# Mutational analysis of a nanobody designed against a HIRAN domain-containing protein

The target is a HIRAN domain-containing protein from Psychrosphaera: MGTFFTKLVGVTHDCPNGTNRQRVIRKYVKAGQRVFLIREPENQFDPEAIAAWIVHKGFFKNTKYHIGYISSSISCDLSGEIDDGKRATAQVKNVTGGIGGQPFGVNIEVSTAFKK

The starting nanobody, numbered sequentially along its chain, is: EVQLLESGGGLVQAGDSLRLSCAASGRTSSIIDMGWFRQAPGKEREFVAAIHWSSGSTYYADSVKGRFTISRDNAKNTVYLQMNSLKPEDTAIYYCAADDFLDRYYRYDLDFYTYWGQGTQVTVSS

The predicted pose of the binder on its target:
Amino acid sequence: MGTFFTKLVGVTHDCPNGTNRQRVIRKYVKAGQRVFLIREPENQFDPEAIAAWIVHKGFFKNTKYHIGYISSSISCDLSGEIDDGKRATAQVKNVTGGIGGQPFGVNIEVSTAFKK
Amino acid sequence: EVQLLESGGGLVQAGDSLRLSCAASGRTSSIIDMGWFRQAPGKEREFVAAIHWSSGSTYYADSVKGRFTISRDNAKNTVYLQMNSLKPEDTAIYYCAADDFLDRYYRYDLDFYTYWGQGTQVTVSS
Repeated sequence: MGTFFTKLVGVTHDCPNGTNRQRVIRKYVKAGQRVFLIREPENQFDPEAIAAWIVHKGFFKNTKYHIGYISSSISCDLSGEIDDGKRATAQVKNVTGGIGGQPFGVNIEVSTAFKK
Repeated sequence: EVQLLESGGGLVQAGDSLRLSCAASGRTSSIIDMGWFRQAPGKEREFVAAIHWSSGSTYYADSVKGRFTISRDNAKNTVYLQMNSLKPEDTAIYYCAADDFLDRYYRYDLDFYTYWGQGTQVTVSS
């Protein structure tokens, strides 16, 4: 009901920690993995931006990777909902590409619900 | 890198108090939030308490609210968990966690915290 699918944008840019997003996606991103949606209201290019992050679990340290963004066609409405206190959750539906030199893509499932 | 070391666990009786400490070392200037999670035998790890480093704001799970108090010593880069009116249900391994991410929306979400300690056992006998 409050669930939809979308493909992340910006997946070919580097992660903020300098790590290549394509390598992170190839190595760590798989179906069912949790995606953390993070509002960037201070984003000078798009104050409605919603960043997509994953967390790779290590022994005593978890590493966060910024793997892309929600498309602006979606974040134009979803950003306001998150700012108004609705919870948005997401997980990886599947990873595409990686064949014949095609870059990897990430499809996610997004759900919204009242914050509790 | 940040390293976290918990201490202060032990065996106490129901109704007793206990104070846990978590000392942070390494690149501690990057810490935004610190907190405590716990894992009882046969249960999943759950949020207990957190403190936002710069504002000092505190956050608690409903099950411990009013009994537990989280605090910070800026000079020692240490957080404390004062646990009062302990119950057998509080028996668990208590883990310190710290996060260096600027976004605080996932404060009580164990999957989001970057750094973890080894844990300290708290056992509350009836």

All structures and effects described here are computed, not measured, and come from assessing the interface in predicted complexes.

## Step 1: Asn99, Met101 and Trp112

Giving the binder asparagine in place of Asp99, methionine in place of Phe101 and tryptophan in place of Phe112, all in CDR3, is predicted to stabilize the complex. Phe112 lies against target Phe36, Ile38 and Lys64; the larger indole also reaches Trp53 and Val55, plausibly covering this hydrophobic patch more fully. Met101 keeps its predecessor's contacts. Position 99 trades a salt bridge to target Lys64 for a hydrogen bond, while binder Asp100 gains a bridge to that lysine. Binder Trp116 loses its backbone hydrogen bond with target Phe60. All three mutations enter the parent sequence, the best design so far.

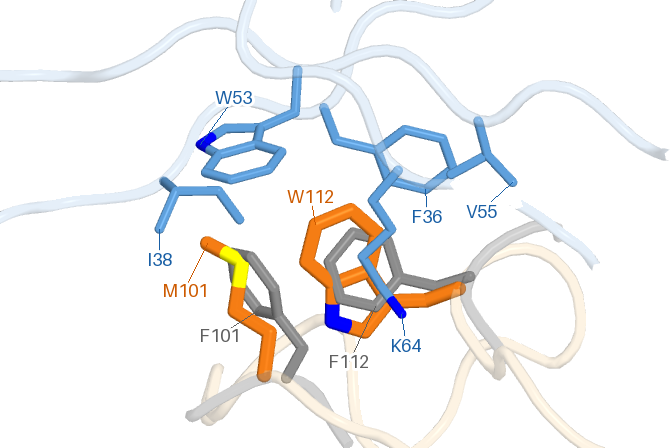
Tryptophan in place of Phe112 and methionine in place of Phe101, with old side chains gray, new ones orange, and target Phe36, Ile38, Trp53, Val55 and Lys64 blue. The close-ups each come from a single predicted structure, whose polar contacts are dashed; some don't hold up in repeat predictions, and the text doesn't count them.

## Step 2: Asp99 and Phe115

Aspartate in place of Asn99, with phenylalanine in place of Tyr115, is predicted to destabilize the complex. Position 99 regains its salt bridge to target Lys64 and the ring at 115 still meets target Lys61, but binder Trp112 loses contact with target Trp53. An added charge pair thus guarantees no gain, although either mutation could be responsible. The parent sequence stands.

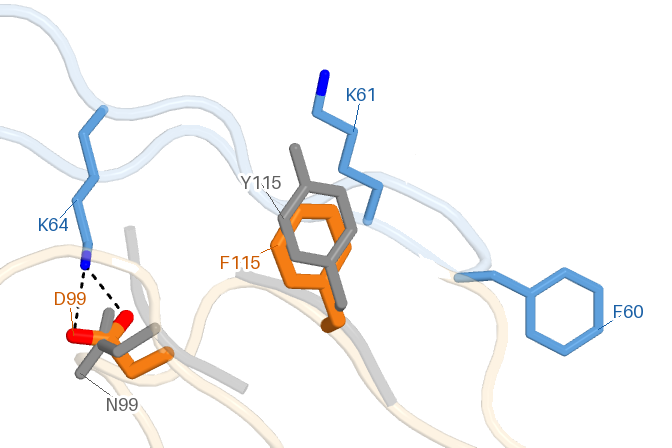
Phenylalanine in place of Tyr115 and aspartate in place of Asn99, with target Phe60, Lys61 and Lys64.

## Step 3: Val32 and Ser102

With valine in place of Ile32 in CDR1 and serine in place of Leu102 in CDR3, the complex is predicted to be more stable. Neither position touches the target consistently before or after, so the contacts do not explain the gain. Both mutations join the parent sequence.

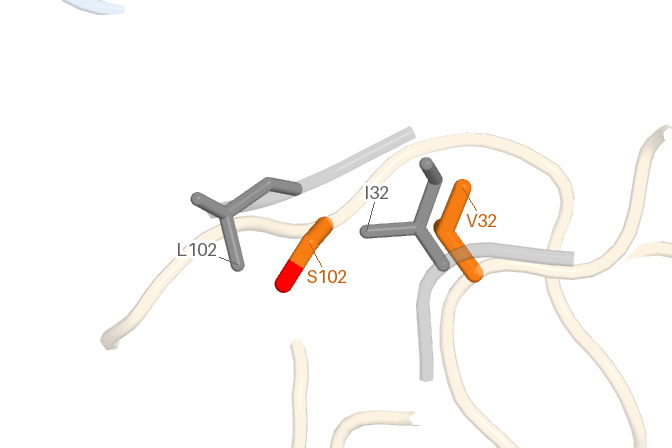
Valine in place of Ile32 and serine in place of Leu102, with no target residue near enough to show.

## Step 4: His113 and Phe115

Histidine in place of Tyr113 and phenylalanine in place of Tyr115 are together predicted to destabilize the complex greatly. The backbone at 113 still bonds to target Asn62, and Phe115 still rests on target Lys61. The intervening Thr114 loses its contact with that lysine, a modest change that hardly accounts for so large an effect. Neither mutation is kept.

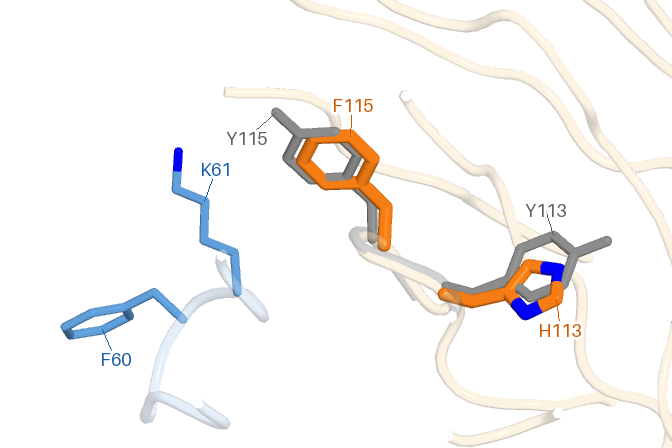
Histidine in place of Tyr113 and phenylalanine in place of Tyr115, with target Phe60 and Lys61.

## Step 5: Asn109 and Arg115

Asparagine in place of Asp109, with arginine in place of Tyr115, brings a large predicted destabilization, and the pair is discarded. The binder can no longer be placed reliably, so any explanation rests on the parent's contacts. A neutral amide cannot reproduce the salt bridge from Asp109 to target Arg34, and Arg115 would probably bring positive charge near target Lys61.

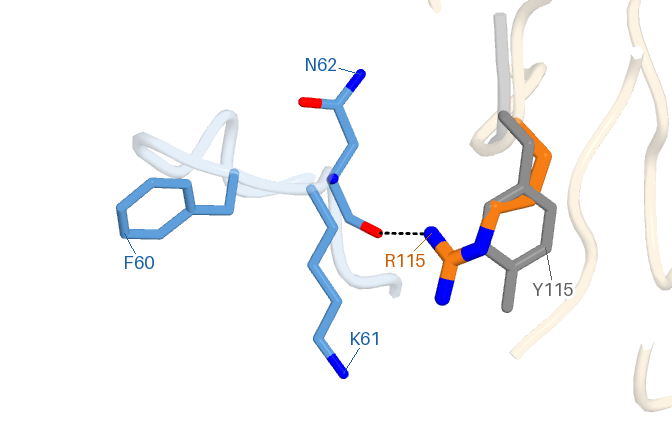
Arginine in place of Tyr115, with target Phe60, Lys61 and Asn62.

## Step 6: Ser99, Trp109 and Tyr112

Serine in place of Asn99, tryptophan in place of Asp109 and tyrosine in place of Trp112 are predicted to destabilize the complex severely. The modelled orientation is uncertain. Removing the charge opposite target Arg34 and shrinking the ring on the hydrophobic patch may both contribute, and serine may be too short to reach target Lys64. The parent sequence is retained.

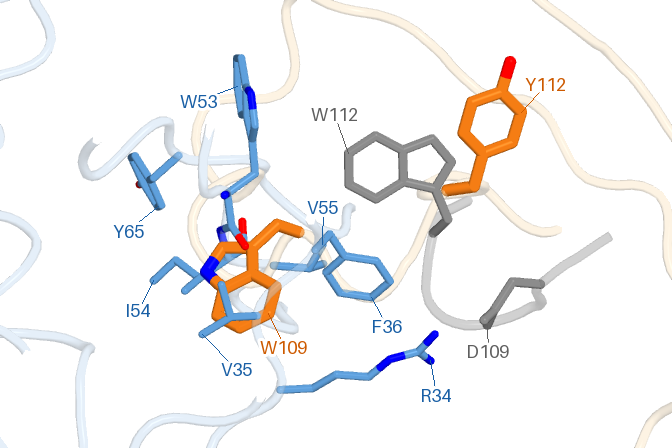
Tyrosine in place of Trp112 and tryptophan in place of Asp109, superimposed on the parent's pose, with target residues including Arg34, Phe36, Trp53 and Val55.

## Step 7: Asn109 and Pro114

Combining asparagine in place of Asp109 with proline in place of Thr114 sharply lowers predicted stability, and neither is adopted. No dependable binding geometry emerges. In the parent, Thr114 touches target Lys61, hydrogen-bonds to Lys64 and pairs backbone to backbone with Asn62. Proline lacks both a hydroxyl and an amide hydrogen, so it could disrupt this arrangement, compounding the charge lost at 109.

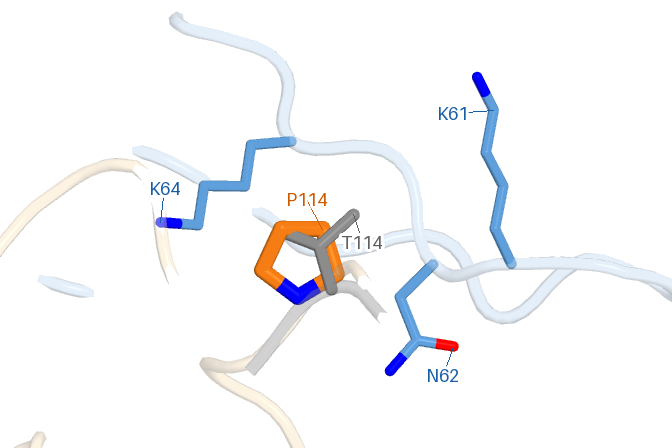
Proline in place of Thr114, with target Lys61, Asn62 and Lys64.

## Step 8: Gly104 and His109

Glycine in place of Arg104, with histidine in place of Asp109, is predicted to destabilize the complex. The arginine's hydrogen bonds to the backbone of target Ile82 and Asp83 disappear. His109 offers target Arg34 a hydrogen bond instead of a salt bridge, and binder Asp111 loses its bridge to target Lys57, suggesting a poorer match to this basic surface. The parent sequence is unchanged.

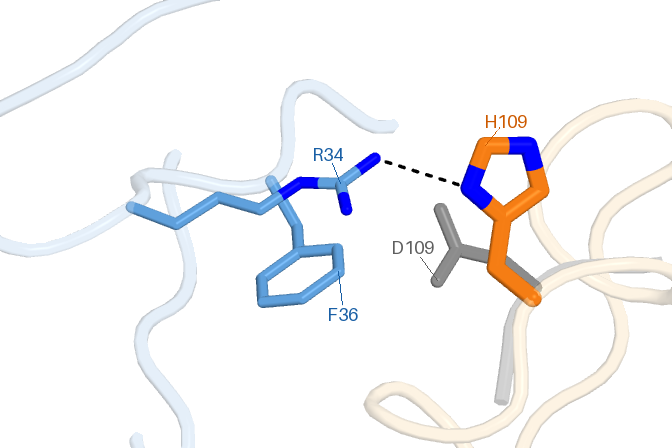
Histidine in place of Asp109, with target Arg34 and Phe36.

## Step 9: Glu103, Gly109 and Leu114

For glutamate in place of Asp103, glycine in place of Asp109 and leucine in place of Thr114, the prediction is strong destabilization. The binder's position is too doubtful to assign new contacts. Glycine cannot form a salt bridge with target Arg34, a leucine side chain cannot hydrogen-bond to target Lys64, and the longer glutamate may fit differently against target Ile38. None is carried forward.

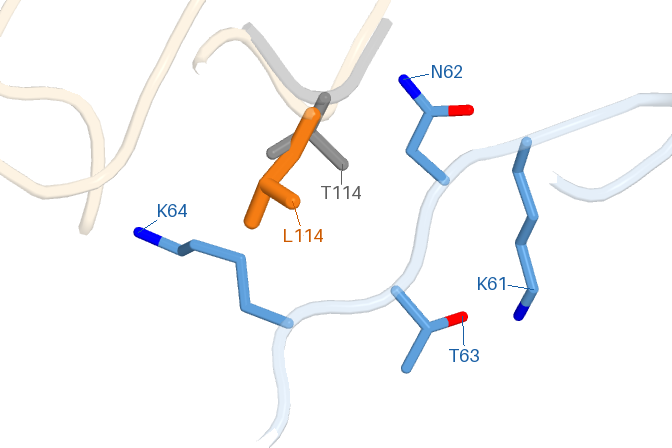
Leucine in place of Thr114, with target Lys61, Asn62, Thr63 and Lys64.

## Step 10: Thr101 and Ala106

Threonine in place of Met101 and alanine in place of Tyr106 are predicted to destabilize the complex greatly, and are dropped. Tyr106 covers target Phe36 and Ile38 and hydrogen-bonds to the Leu37 backbone, whereas alanine only grazes target Ile38 and Arg87. Thr101 exchanges packing against target Trp53 and Lys64 for a hydrogen bond to the lysine. New contacts from binder Tyr105 to target Ile82 and Gly85 apparently cannot offset the lost hydrophobic coverage.

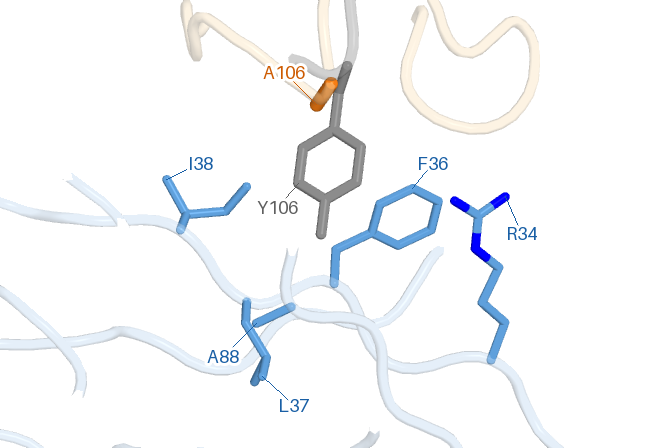
Alanine in place of Tyr106, with target Arg34, Phe36, Leu37, Ile38 and Ala88.

## Step 11: Leu112

Leucine in place of Trp112 is predicted to destabilize the complex strongly. It retains contact with target Phe36 and Lys64, including the hydrogen bond from its backbone, but misses Ile38, Trp53 and Val55. This lone mutation isolates position 112 and suggests that hydrophobicity is insufficient without the indole's breadth. The parent sequence keeps tryptophan.

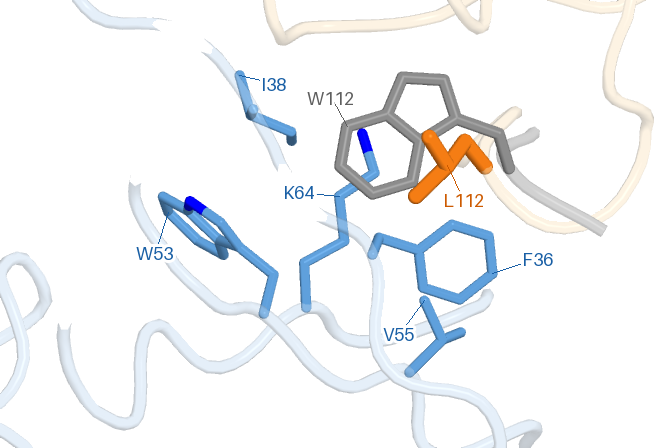
Leucine in place of Trp112, with target Phe36, Ile38, Trp53, Val55 and Lys64.

## Step 12: Trp104 and Met106

With tryptophan in place of Arg104 and methionine in place of Tyr106, predicted stability falls. Trp104 finds no lasting partner. Met106 touches target Phe36 but gives up Ile38 and the bond to Leu37, as might be expected without a ring or hydroxyl. Although binder Tyr105 gains hydrogen bonds to the backbone of target Gly85 and Lys86, the parent sequence remains ahead.

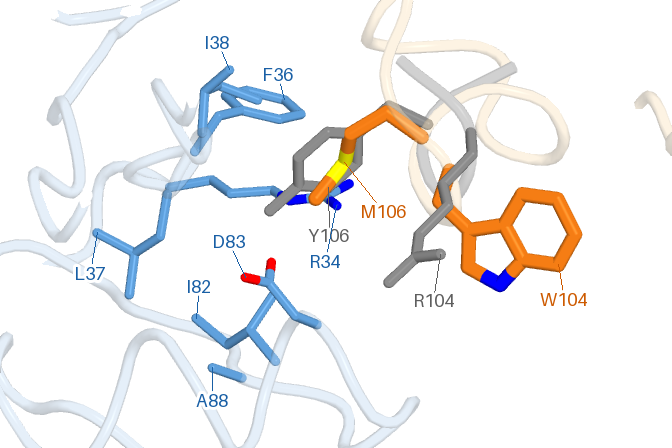
Methionine in place of Tyr106 and tryptophan in place of Arg104, with target residues including Phe36, Leu37, Ile38, Ile82 and Asp83.

## Step 13: Phe101, Phe112 and Asp114

Phenylalanine in place of both Met101 and Trp112, with aspartate in place of Thr114, is predicted to destabilize the complex severely. Position 101 shifts from target Trp53 and Lys64 to Ile38, and position 112 loses target Trp53 and Val55. Asp114 forms a salt bridge with target Lys64 but forfeits the Lys61 contact and Asn62 backbone pairing. The new charge pair seems poor compensation, and the variant is set aside.

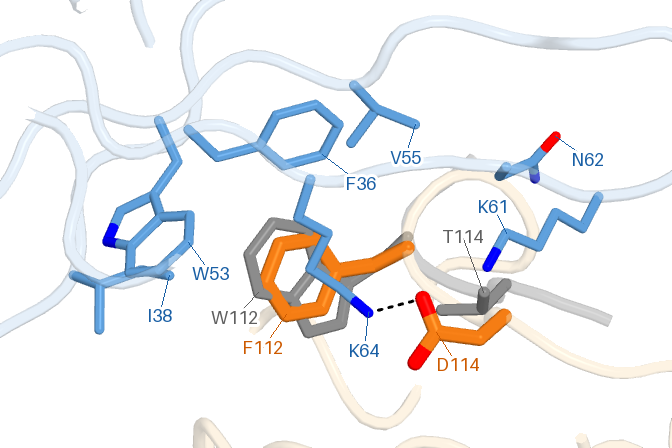
Phenylalanine in place of Trp112 and aspartate in place of Thr114, with target residues including Trp53, Val55, Lys61, Asn62 and Lys64.

## Step 14: His104 and Asn105

Histidine in place of Arg104 and asparagine in place of Tyr105 leave predicted stability essentially unchanged. The bonds from 104 to target Ile82 and Asp83 vanish, and position 105 swaps packing against target Arg87 for a glancing contact with Ile82. These interactions appear dispensable, pointing tentatively to positions 109 and 106 as the sources of loss in steps 8 and 12. The parent sequence stays.

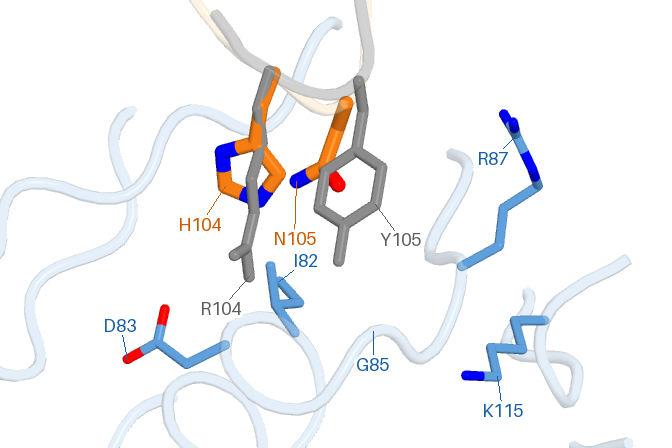
Asparagine in place of Tyr105 and histidine in place of Arg104, with target residues including Ile82, Asp83, Gly85 and Arg87.

## Step 15: Trp113

Tryptophan in place of Tyr113 is predicted to stabilize the complex and enters the parent sequence. Both residues hydrogen-bond to target Asn62 through their backbone, so the contacts leave the side chain's benefit unexplained.

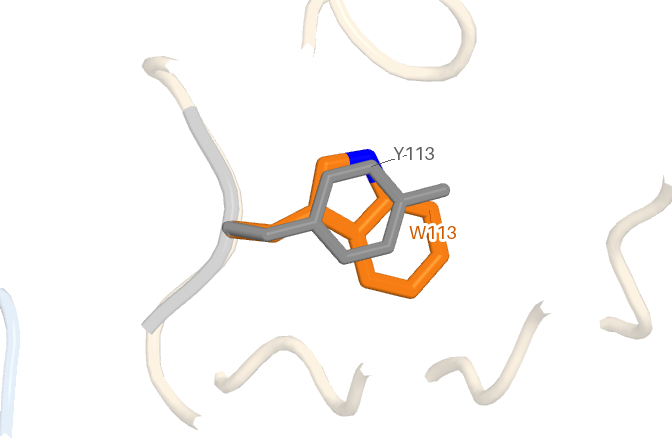
Tryptophan in place of Tyr113, with no target residue close enough to draw.

## The final design and what the predictions favor

The best design carries Val32, Asn99, Met101, Ser102, Trp112 and Trp113, and is predicted to form a far more stable complex than the starting nanobody, with a confidently modelled interface.

Its sequence is: EVQLLESGGGLVQAGDSLRLSCAASGRTSSIVDMGWFRQAPGKEREFVAAIHWSSGSTYYADSVKGRFTISRDNAKNTVYLQMNSLKPEDTAIYYCAANDMSDRYYRYDLDWWTYWGQGTQVTVSS

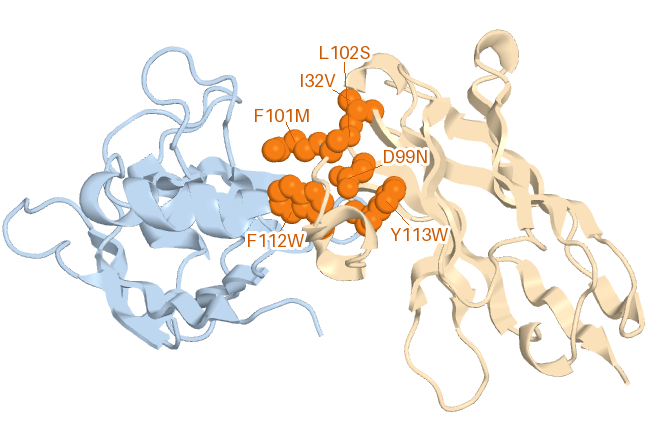
The final complex, with the target pale blue, the binder pale orange and side chains that differ from the start as orange spheres.

The predictions favor a CDR3 that covers the hydrophobic strand surface formed by target Phe36, Ile38, Trp53 and Val55. Tryptophan at binder position 112 has the clearest support. Combined mutations also point to tyrosine at 106, which both packs and hydrogen-bonds, and are consistent with methionine at 101.

Around this core, the favored binder sets Asp109 and Asp111 against the basic patch of target Arg34 and Lys57, and Asn99 and Asp100 against target Lys64. It keeps Thr114 paired with the backbone of target Asn62, and Tyr115 beside target Lys61. Tryptophan at 113 and the Val32 and Ser102 pair help for unresolved reasons, while positions 104 and 105 appear more tolerant.

The predictions argue against smaller side chains at 106 or 112, removal of the charge at 109, and replacement of Thr114 or Tyr115, although of these only position 112 is tested alone.